# Fitting a minibinder to a ubiquitin-like domain

This site poses a problem of mixed chemistry: its strands and loops set hydrophobic side chains beside charges and exposed backbone. A binder must cover the greasy surface while replacing the hydrogen bonds that polar groups would make with water. The target is a ubiquitin-like domain-containing protein from Echinostomatoidea, and the binder is a helical minibinder of 94 residues.

Target: MKVFVRLATGDIVSKTVEPEAIVIETLKQHCVDQADPHPERLAFFIGSRRVKKDDQFRNFSGSVFPIFEVMHLWRGLSISEDDDAPDPKPEAVQGDCKN

Starting binder: SVLREIDRLLREGIRLARRDPERAIEIIREIIRIIRERGLAEESPKVKTILEMAEEAAKKAERMSRSELRYALVYMYQNFRTLSPPFRKKYGLQ

Folding the sequences together gives this model.
């Protein structure tokens, strides 16, 4: 299953993934492998929705063109601890993250 | 220059994605042709990703919404705009 990921650097990469793999675990590991400076700050989105901790890639198979977005959440505006309410489309973080 | 042509095509595709999606898909196919003909994906991982996104969008074109098509083109353009200065100099002046 091929997906596209907008990294915290703003770069977009392609990744072949197993449909049953956990989205957050897979993408966080990729960011850690790319030496992300603040992996504890990472949040993951698809469209306007935040990816939940147990979501699998196959949960998003209804999207014809799935693009995941990775962001660092620096402000105290992350008010939804376990909230599933969709956020507005997040703005890109203008950070430098090595690829 | 080849990069100026790709830039023009990406900007036009983004402009047309919602109002003339068939034309935007033709533009995506033109971008694929240019990248393949000039071997640009072999020179840059970012161009390789642009090619993969363009190929996936062309493959799924009949099932993509106009908004999905526009987002695909916007993300292709974001990768394009971050092409390295040496790459831009090599292909932007020719």
């Amino acid at each position: 299953m091929k997906v596209f990921v907008r990294l915290a650097t703003g770069d977009i990469v392609s990744k072949t993934v197993e449909p049953e793999a956990i989205v957050i675990e897979t993408l966080k590991q990729h960011c850690v492998d790319q030496a992300d400076p603040h992996p504890e700050r990472l949040a993951f989105f698809i469209g306007s929705r935040r990816v939940k901790k147990d979501d699998q890639f196959r949960n998003f198979s209804g999207s014809v063109f799935p693009i995941f977005e990775v962001m660092h959440l620096w402000r105290g505006l992350s008010i939804s601890e376990d909230d599933d309410a969709p956020d507005p489309k997040p703005e890109a973080v203008q950070g430098d993250c090595k690829n | 220059s080849v990069l100026r042509e790709i830039d023009r095509l990406l900007r036009e595709g983004i402009r047309l994605a919602r109002r003339d999606p068939e034309r935007a898909i033709e533009i995506i196919r033109e971008i694929i042709r240019i990248i393949r003909e000039r071997g640009l994906a072999e020179e840059s991982p970012k161009v390789k990703t642009i090619l993969e996104m363009a190929e996936e969008a062309a493959k799924k074109a009949e099932r993509m919404s106009r908004s999905e098509l526009r987002y695909a083109l916007v993300y292709m353009y974001q990768n394009f705009r971050t092409l390295s200065p040496p790459f831009r100099k090599k292909y932007g002046l020719q």

Nothing here is measured in a lab: the structures are computed, and each outcome is a model's judgement of the interface. Each variant is compared with the parent sequence, the best design up to that point.

## Variant 1

Problem: Do K60R, M64R, Y75H and Q78Y leave predicted binding better or worse?

Solution: Better, and this becomes the parent sequence. In a shifted pose, the binder's R60 keeps lysine's hydrogen bond to the backbone of target V64 and adds G62, as arginine's branched tip allows. On helix 4, H75 retains target I12, I67 and E69 but loses R6, while Y78 trades a hydrogen bond to R6 for packing against R6 and I12. Binder position 64 releases target V64 and F65. No single substitution can take the credit.

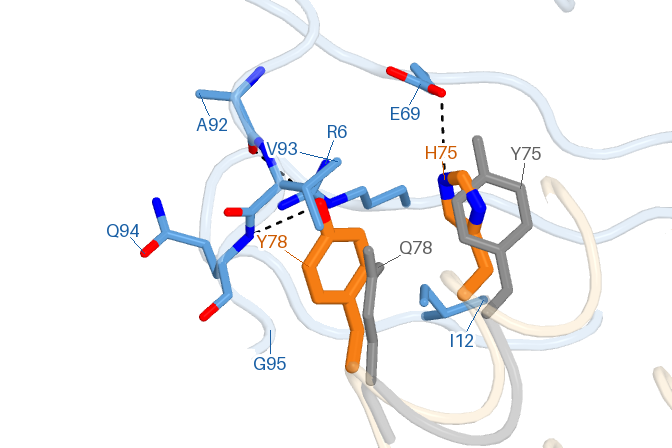
Y75H and Q78Y near target R6, I12 and E69, with old side chains gray, new ones orange and target residues blue. In every panel, a dashed line is a polar contact in that particular model; the text goes by what most predictions agree on, which may be fewer bonds.

## Variant 2

Problem: How would E56R and Y77F change engagement with the target?

Solution: They greatly weaken predicted engagement, and the binder cannot be placed reliably. In the parent sequence, E56 lies against target F4 and F65, and Y77 hydrogen-bonds to target D96. Phenylalanine lacks that hydroxyl, and arginine may be repelled by nearby target K2. Either could be responsible.

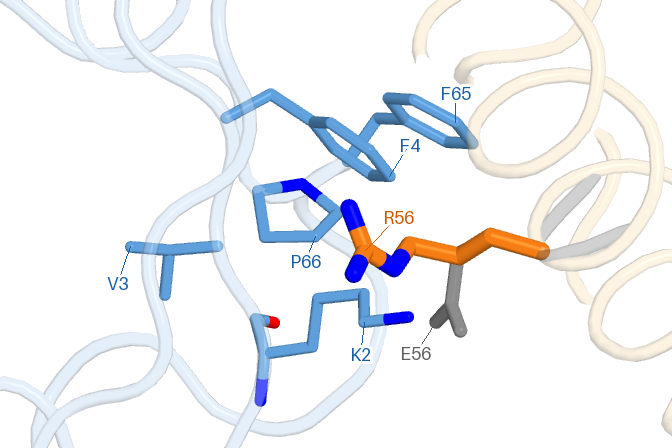
E56R overlaid on the parent's pose, near target K2, F4 and F65.

## Variant 3

Problem: Make a call on A57Y with N79Y: keep, cut, or indifferent?

Solution: Cut; predicted binding worsens sharply. The binder's Y57 still touches target F65, while Y79 gains contact with target D11 but loses asparagine's hydrogen bond to the I12 backbone. The pose shifts, and binder K46 loses its salt bridge to D11. Added bulk at either position may push the helices out of register.

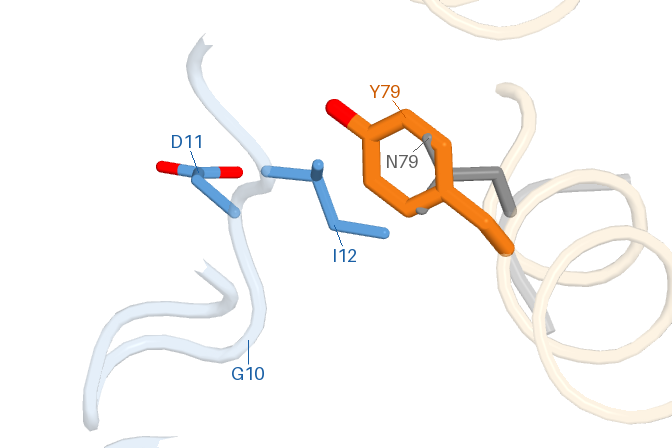
N79Y near target G10, D11 and I12, with the parent overlaid on the new pose.

## Variant 4

Problem: Would the E52T variant bind less well than the parent sequence?

Solution: Yes, far less well in the prediction, which yields no trustworthy arrangement. From helix 3, binder E52 forms a salt bridge with target K2, hydrogen-bonds to S14 and rests against F4. Threonine is uncharged and probably too short to span these partners.

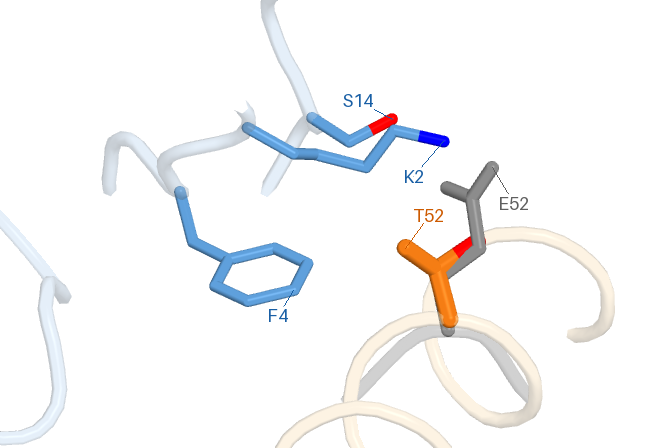
E52T beside target K2, F4 and S14.

## Variant 5

Problem: Do R11A, E68L, A72P and Y77H leave predicted binding better or worse?

Solution: Worse. The binder adopts a different pose, losing the bonds from its R11 and Y77 to target D96. L68 gives up target V64 and F65, and P72 gives up F65. Proline may distort helix 4, though its effect is not isolated.

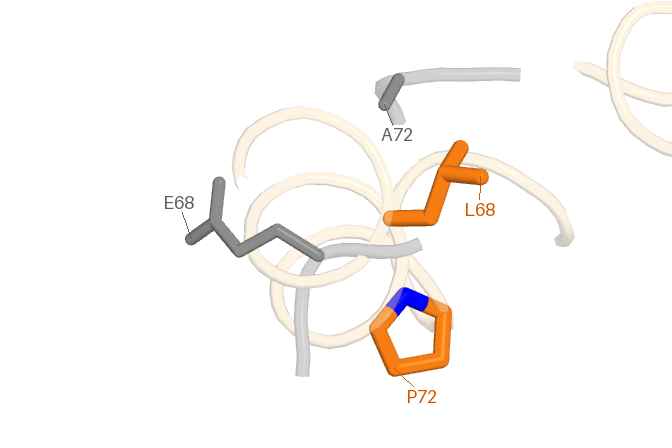
E68L and A72P, with the parent overlaid on the new pose and no target residue near enough to draw.

## Variant 6

Problem: How would N79Y alone change engagement?

Solution: It strengthens predicted engagement and joins the parent sequence. The binder's Y79 keeps the backbone hydrogen bond to target I12 and packs against both I12 and D11. That wider coverage apparently outweighs the lost salt bridge from binder K46. The comparison also implicates A57Y in variant 3, suggesting little spare room beside target F65.

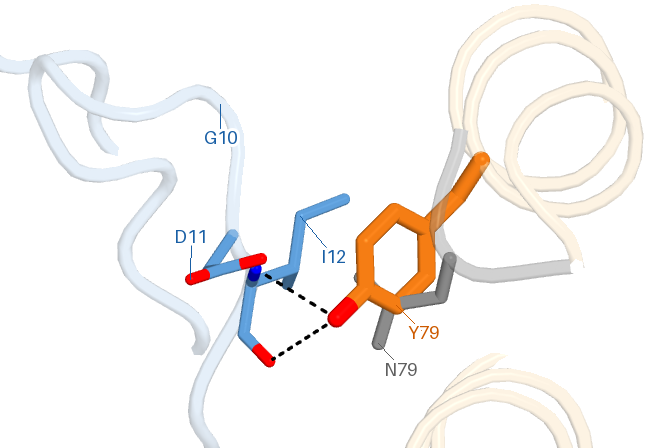
N79Y beside target G10, D11 and I12.

## Variant 7

Problem: Make a call on R60Q with E68D: keep, cut, or indifferent?

Solution: Indifferent; predicted binding is flat, and the parent sequence stands. The shorter binder side chains lose their hydrogen bonds to the backbone of target V64 and F65 and only graze that loop. Binder E56 gains target P66, but the contacts do not fully explain this tolerance.

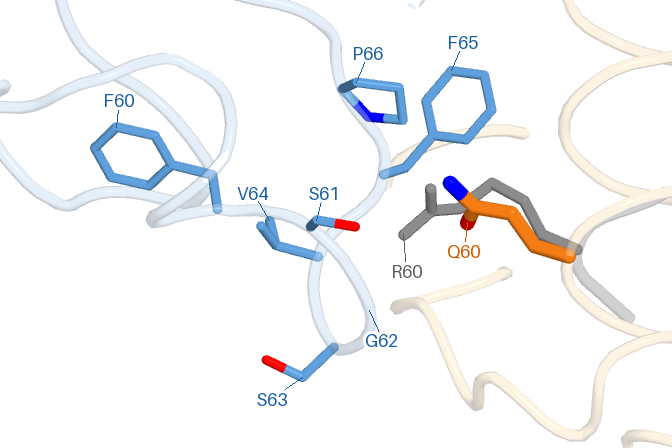
R60Q beside target residues F60 through P66.

## Variant 8

Problem: Would a variant with R64M and Y71R bind less well?

Solution: No, it is predicted to bind better, and both substitutions carry forward. Methionine returns to the binder's loop and contacts target F65, a natural partner for its nonpolar chain. On helix 4, R71 keeps contact with target G47, sheds tyrosine's other packing, and hydrogen-bonds to the backbone of F65 instead of G47 and I67. Binder R60 also reaches target F60 and S61. The gain belongs to the pair.

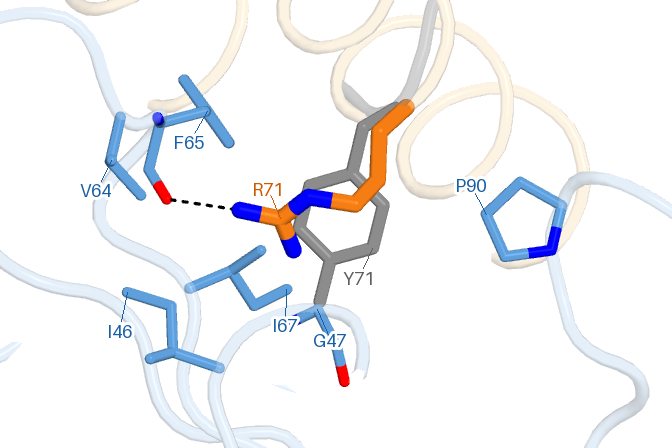
Y71R near target G47, F65 and I67, with the parent overlaid on the new pose.

## Variant 9

Problem: Does Y79M leave predicted binding better or worse?

Solution: Worse. Methionine still touches target I12 but loses the hydrogen bond to its backbone and the contact with D11. Hydrophobicity alone seems a poor replacement for tyrosine's broad ring and hydrogen bonding.

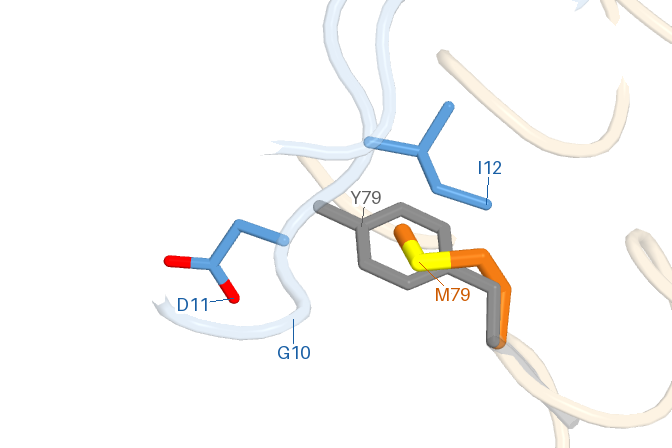
Y79M beside target G10, D11 and I12.

## Variant 10

Problem: How would E52R and R60K change engagement?

Solution: They severely weaken predicted engagement, leaving the binder's placement uncertain. E52R reverses the charge facing target K2, while R60K alters the side chain bonded to the backbone of target F60 and V64. Variant 4 makes E52R the likelier cause.

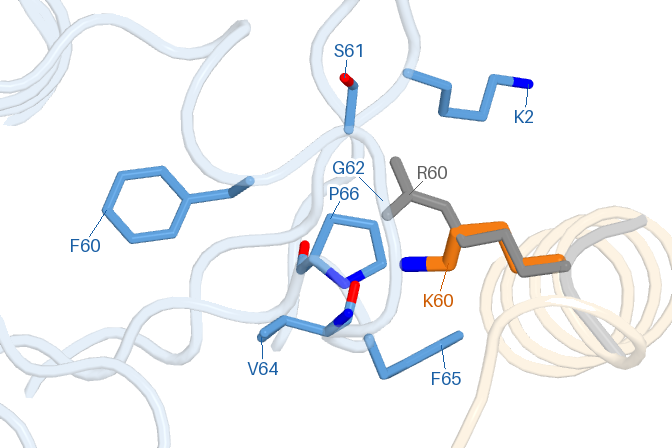
R60K overlaid on the parent's pose, near target F60, S61 and V64.

## Variant 11

Problem: Make a call on E68K with R70H: keep, cut, or indifferent?

Solution: Cut; predicted binding is much worse. The binder's K68 touches target S63 and V64 but loses glutamate's hydrogen bond to the F65 backbone, plausibly because lysine's charged amine cannot accept one. Binder R71 and R60 also lose their bonds to target F65 and F60, respectively. Binder position 70 has no lasting contact before or after.

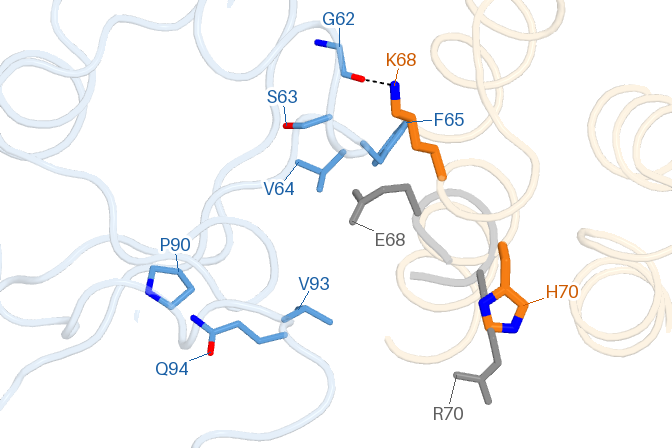
E68K and R70H with target S63, V64, F65 and V93.

## Variant 12

Problem: Would a variant with R63S and M64Q bind less well?

Solution: No, it is expected to bind about as well, so the parent sequence stays. Binder position 63 only brushes the target either way, and Q64 skims target F65 where methionine packed against it. That packing appears dispensable here.

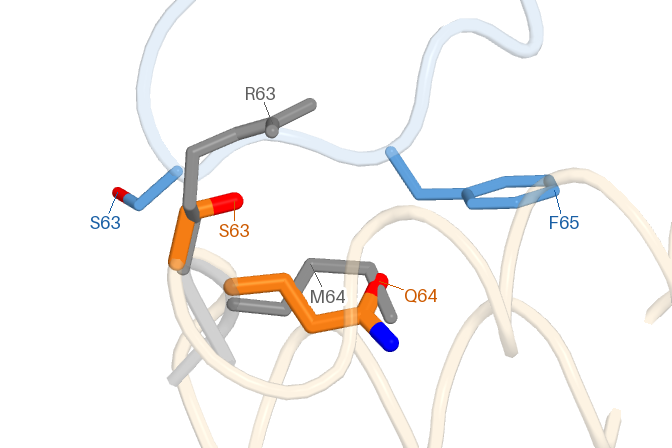
M64Q and R63S near target S63 and F65, with the parent overlaid on the new pose.

## Variant 13

Problem: Do E52Y and M53W leave predicted binding better or worse?

Solution: Far worse, with no dependable model of the complex. Tyrosine removes the charge paired with target K2, and tryptophan may overfill the space that binder M53 occupies among target F4, I12 and F65. Since replacing E52 is damaging by itself, tryptophan's share is unknown.

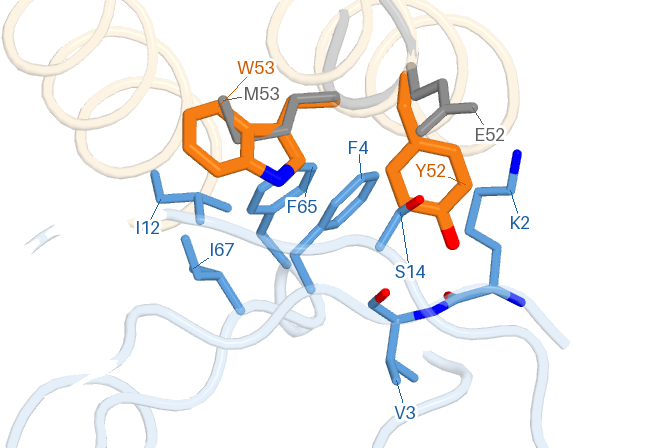
M53W and E52Y overlaid on the parent's pose, near target K2, F4, I12 and F65.

## Variant 14

Problem: How would E56L and Y79R change engagement?

Solution: They weaken predicted engagement greatly. The binder's L56 keeps target F4 and F65 but loses P66, while R79 keeps target I12 and forms a salt bridge with D11. Meanwhile the pose shifts, and binder R60 releases target F60, S61 and P66. The new ion pair apparently cannot compensate, though neither substitution is isolated.

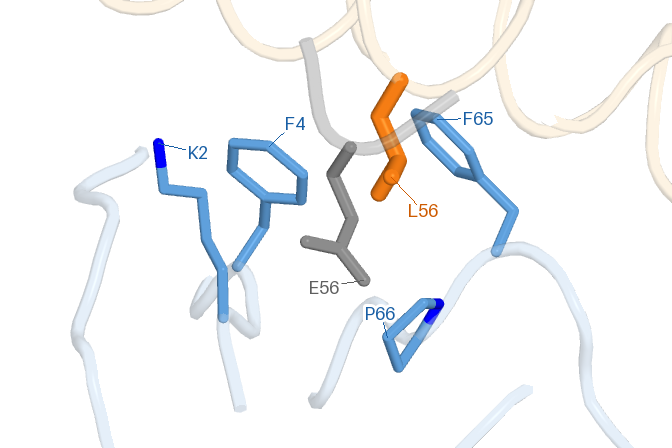
E56L beside target K2, F4, F65 and P66.

## Variant 15

Problem: Make a call on R70H alone: keep, cut, or indifferent?

Solution: Indifferent; predicted binding is about equal, and the parent sequence stands. Neither side chain makes persistent contact with the target from this helix 4 position. This points to E68K as the damaging substitution in variant 11.

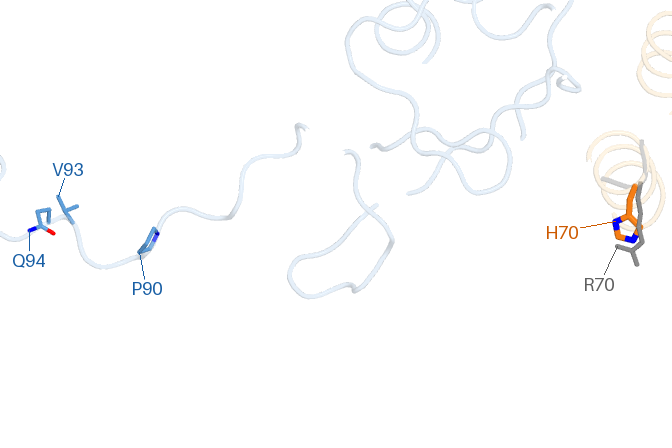
R70H with target P90, V93 and Q94.

## Variant 16

Problem: Would the E68W variant bind less well?

Solution: Yes, predicted binding falls. Tryptophan lies against target V64 and F65, and the backbone hydrogen bond moves from F65 to V64. Its bulk probably causes the accompanying shift in pose, in which binder E56 and A57 lose target F65.

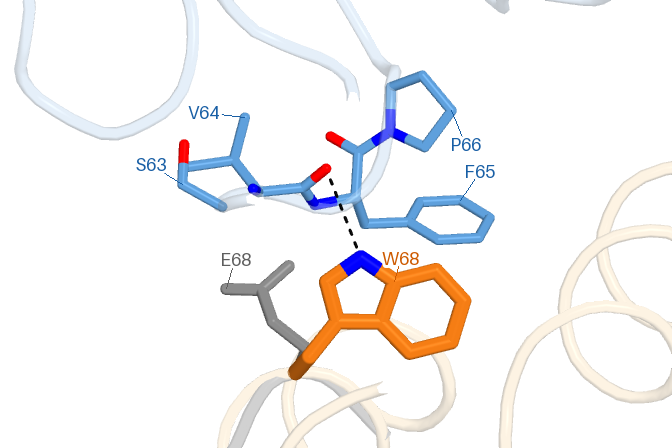
E68W near target V64, F65 and P66, with the parent overlaid on the new pose.

## What the target wants

The best design is variant 8, predicted to bind far better than the start, with a confidently modelled interface. It carries K60R, Y71R, Y75H, Q78Y and N79Y.

Final binder: SVLREIDRLLREGIRLARRDPERAIEIIREIIRIIRERGLAEESPKVKTILEMAEEAAKRAERMSRSELRRALVHMYYYFRTLSPPFRKKYGLQ

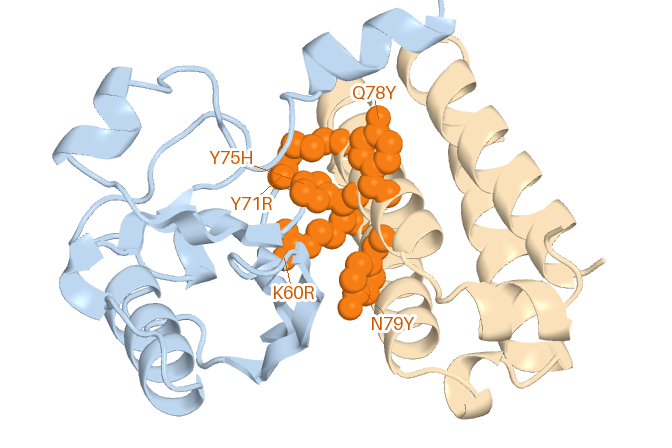
The final complex, with the target pale blue, the binder pale orange and side chains that differ from the start as orange spheres.

On binder helix 3, the predictions favor glutamate at 52 facing target K2 and S14, alongside M53, E56 and a small residue at 57 over the target's F4 and F65 patch. On helix 4, they favor tyrosine at 79 against target D11 and I12, and an acidic residue at 68 near the target's F65 backbone. Binder R60 and R71 supply backbone hydrogen bonds, H75 meets target I67 and E69, and Y78 meets target V93, although their individual benefits are not isolated.

Binder positions 63, 64 and 70 appear tolerant, as does 60 when glutamine accompanies D68. The predictions disfavor removing the acid at 52, placing lysine at 68 or methionine at 79, and crowding target F65 with large rings at 57 or 68.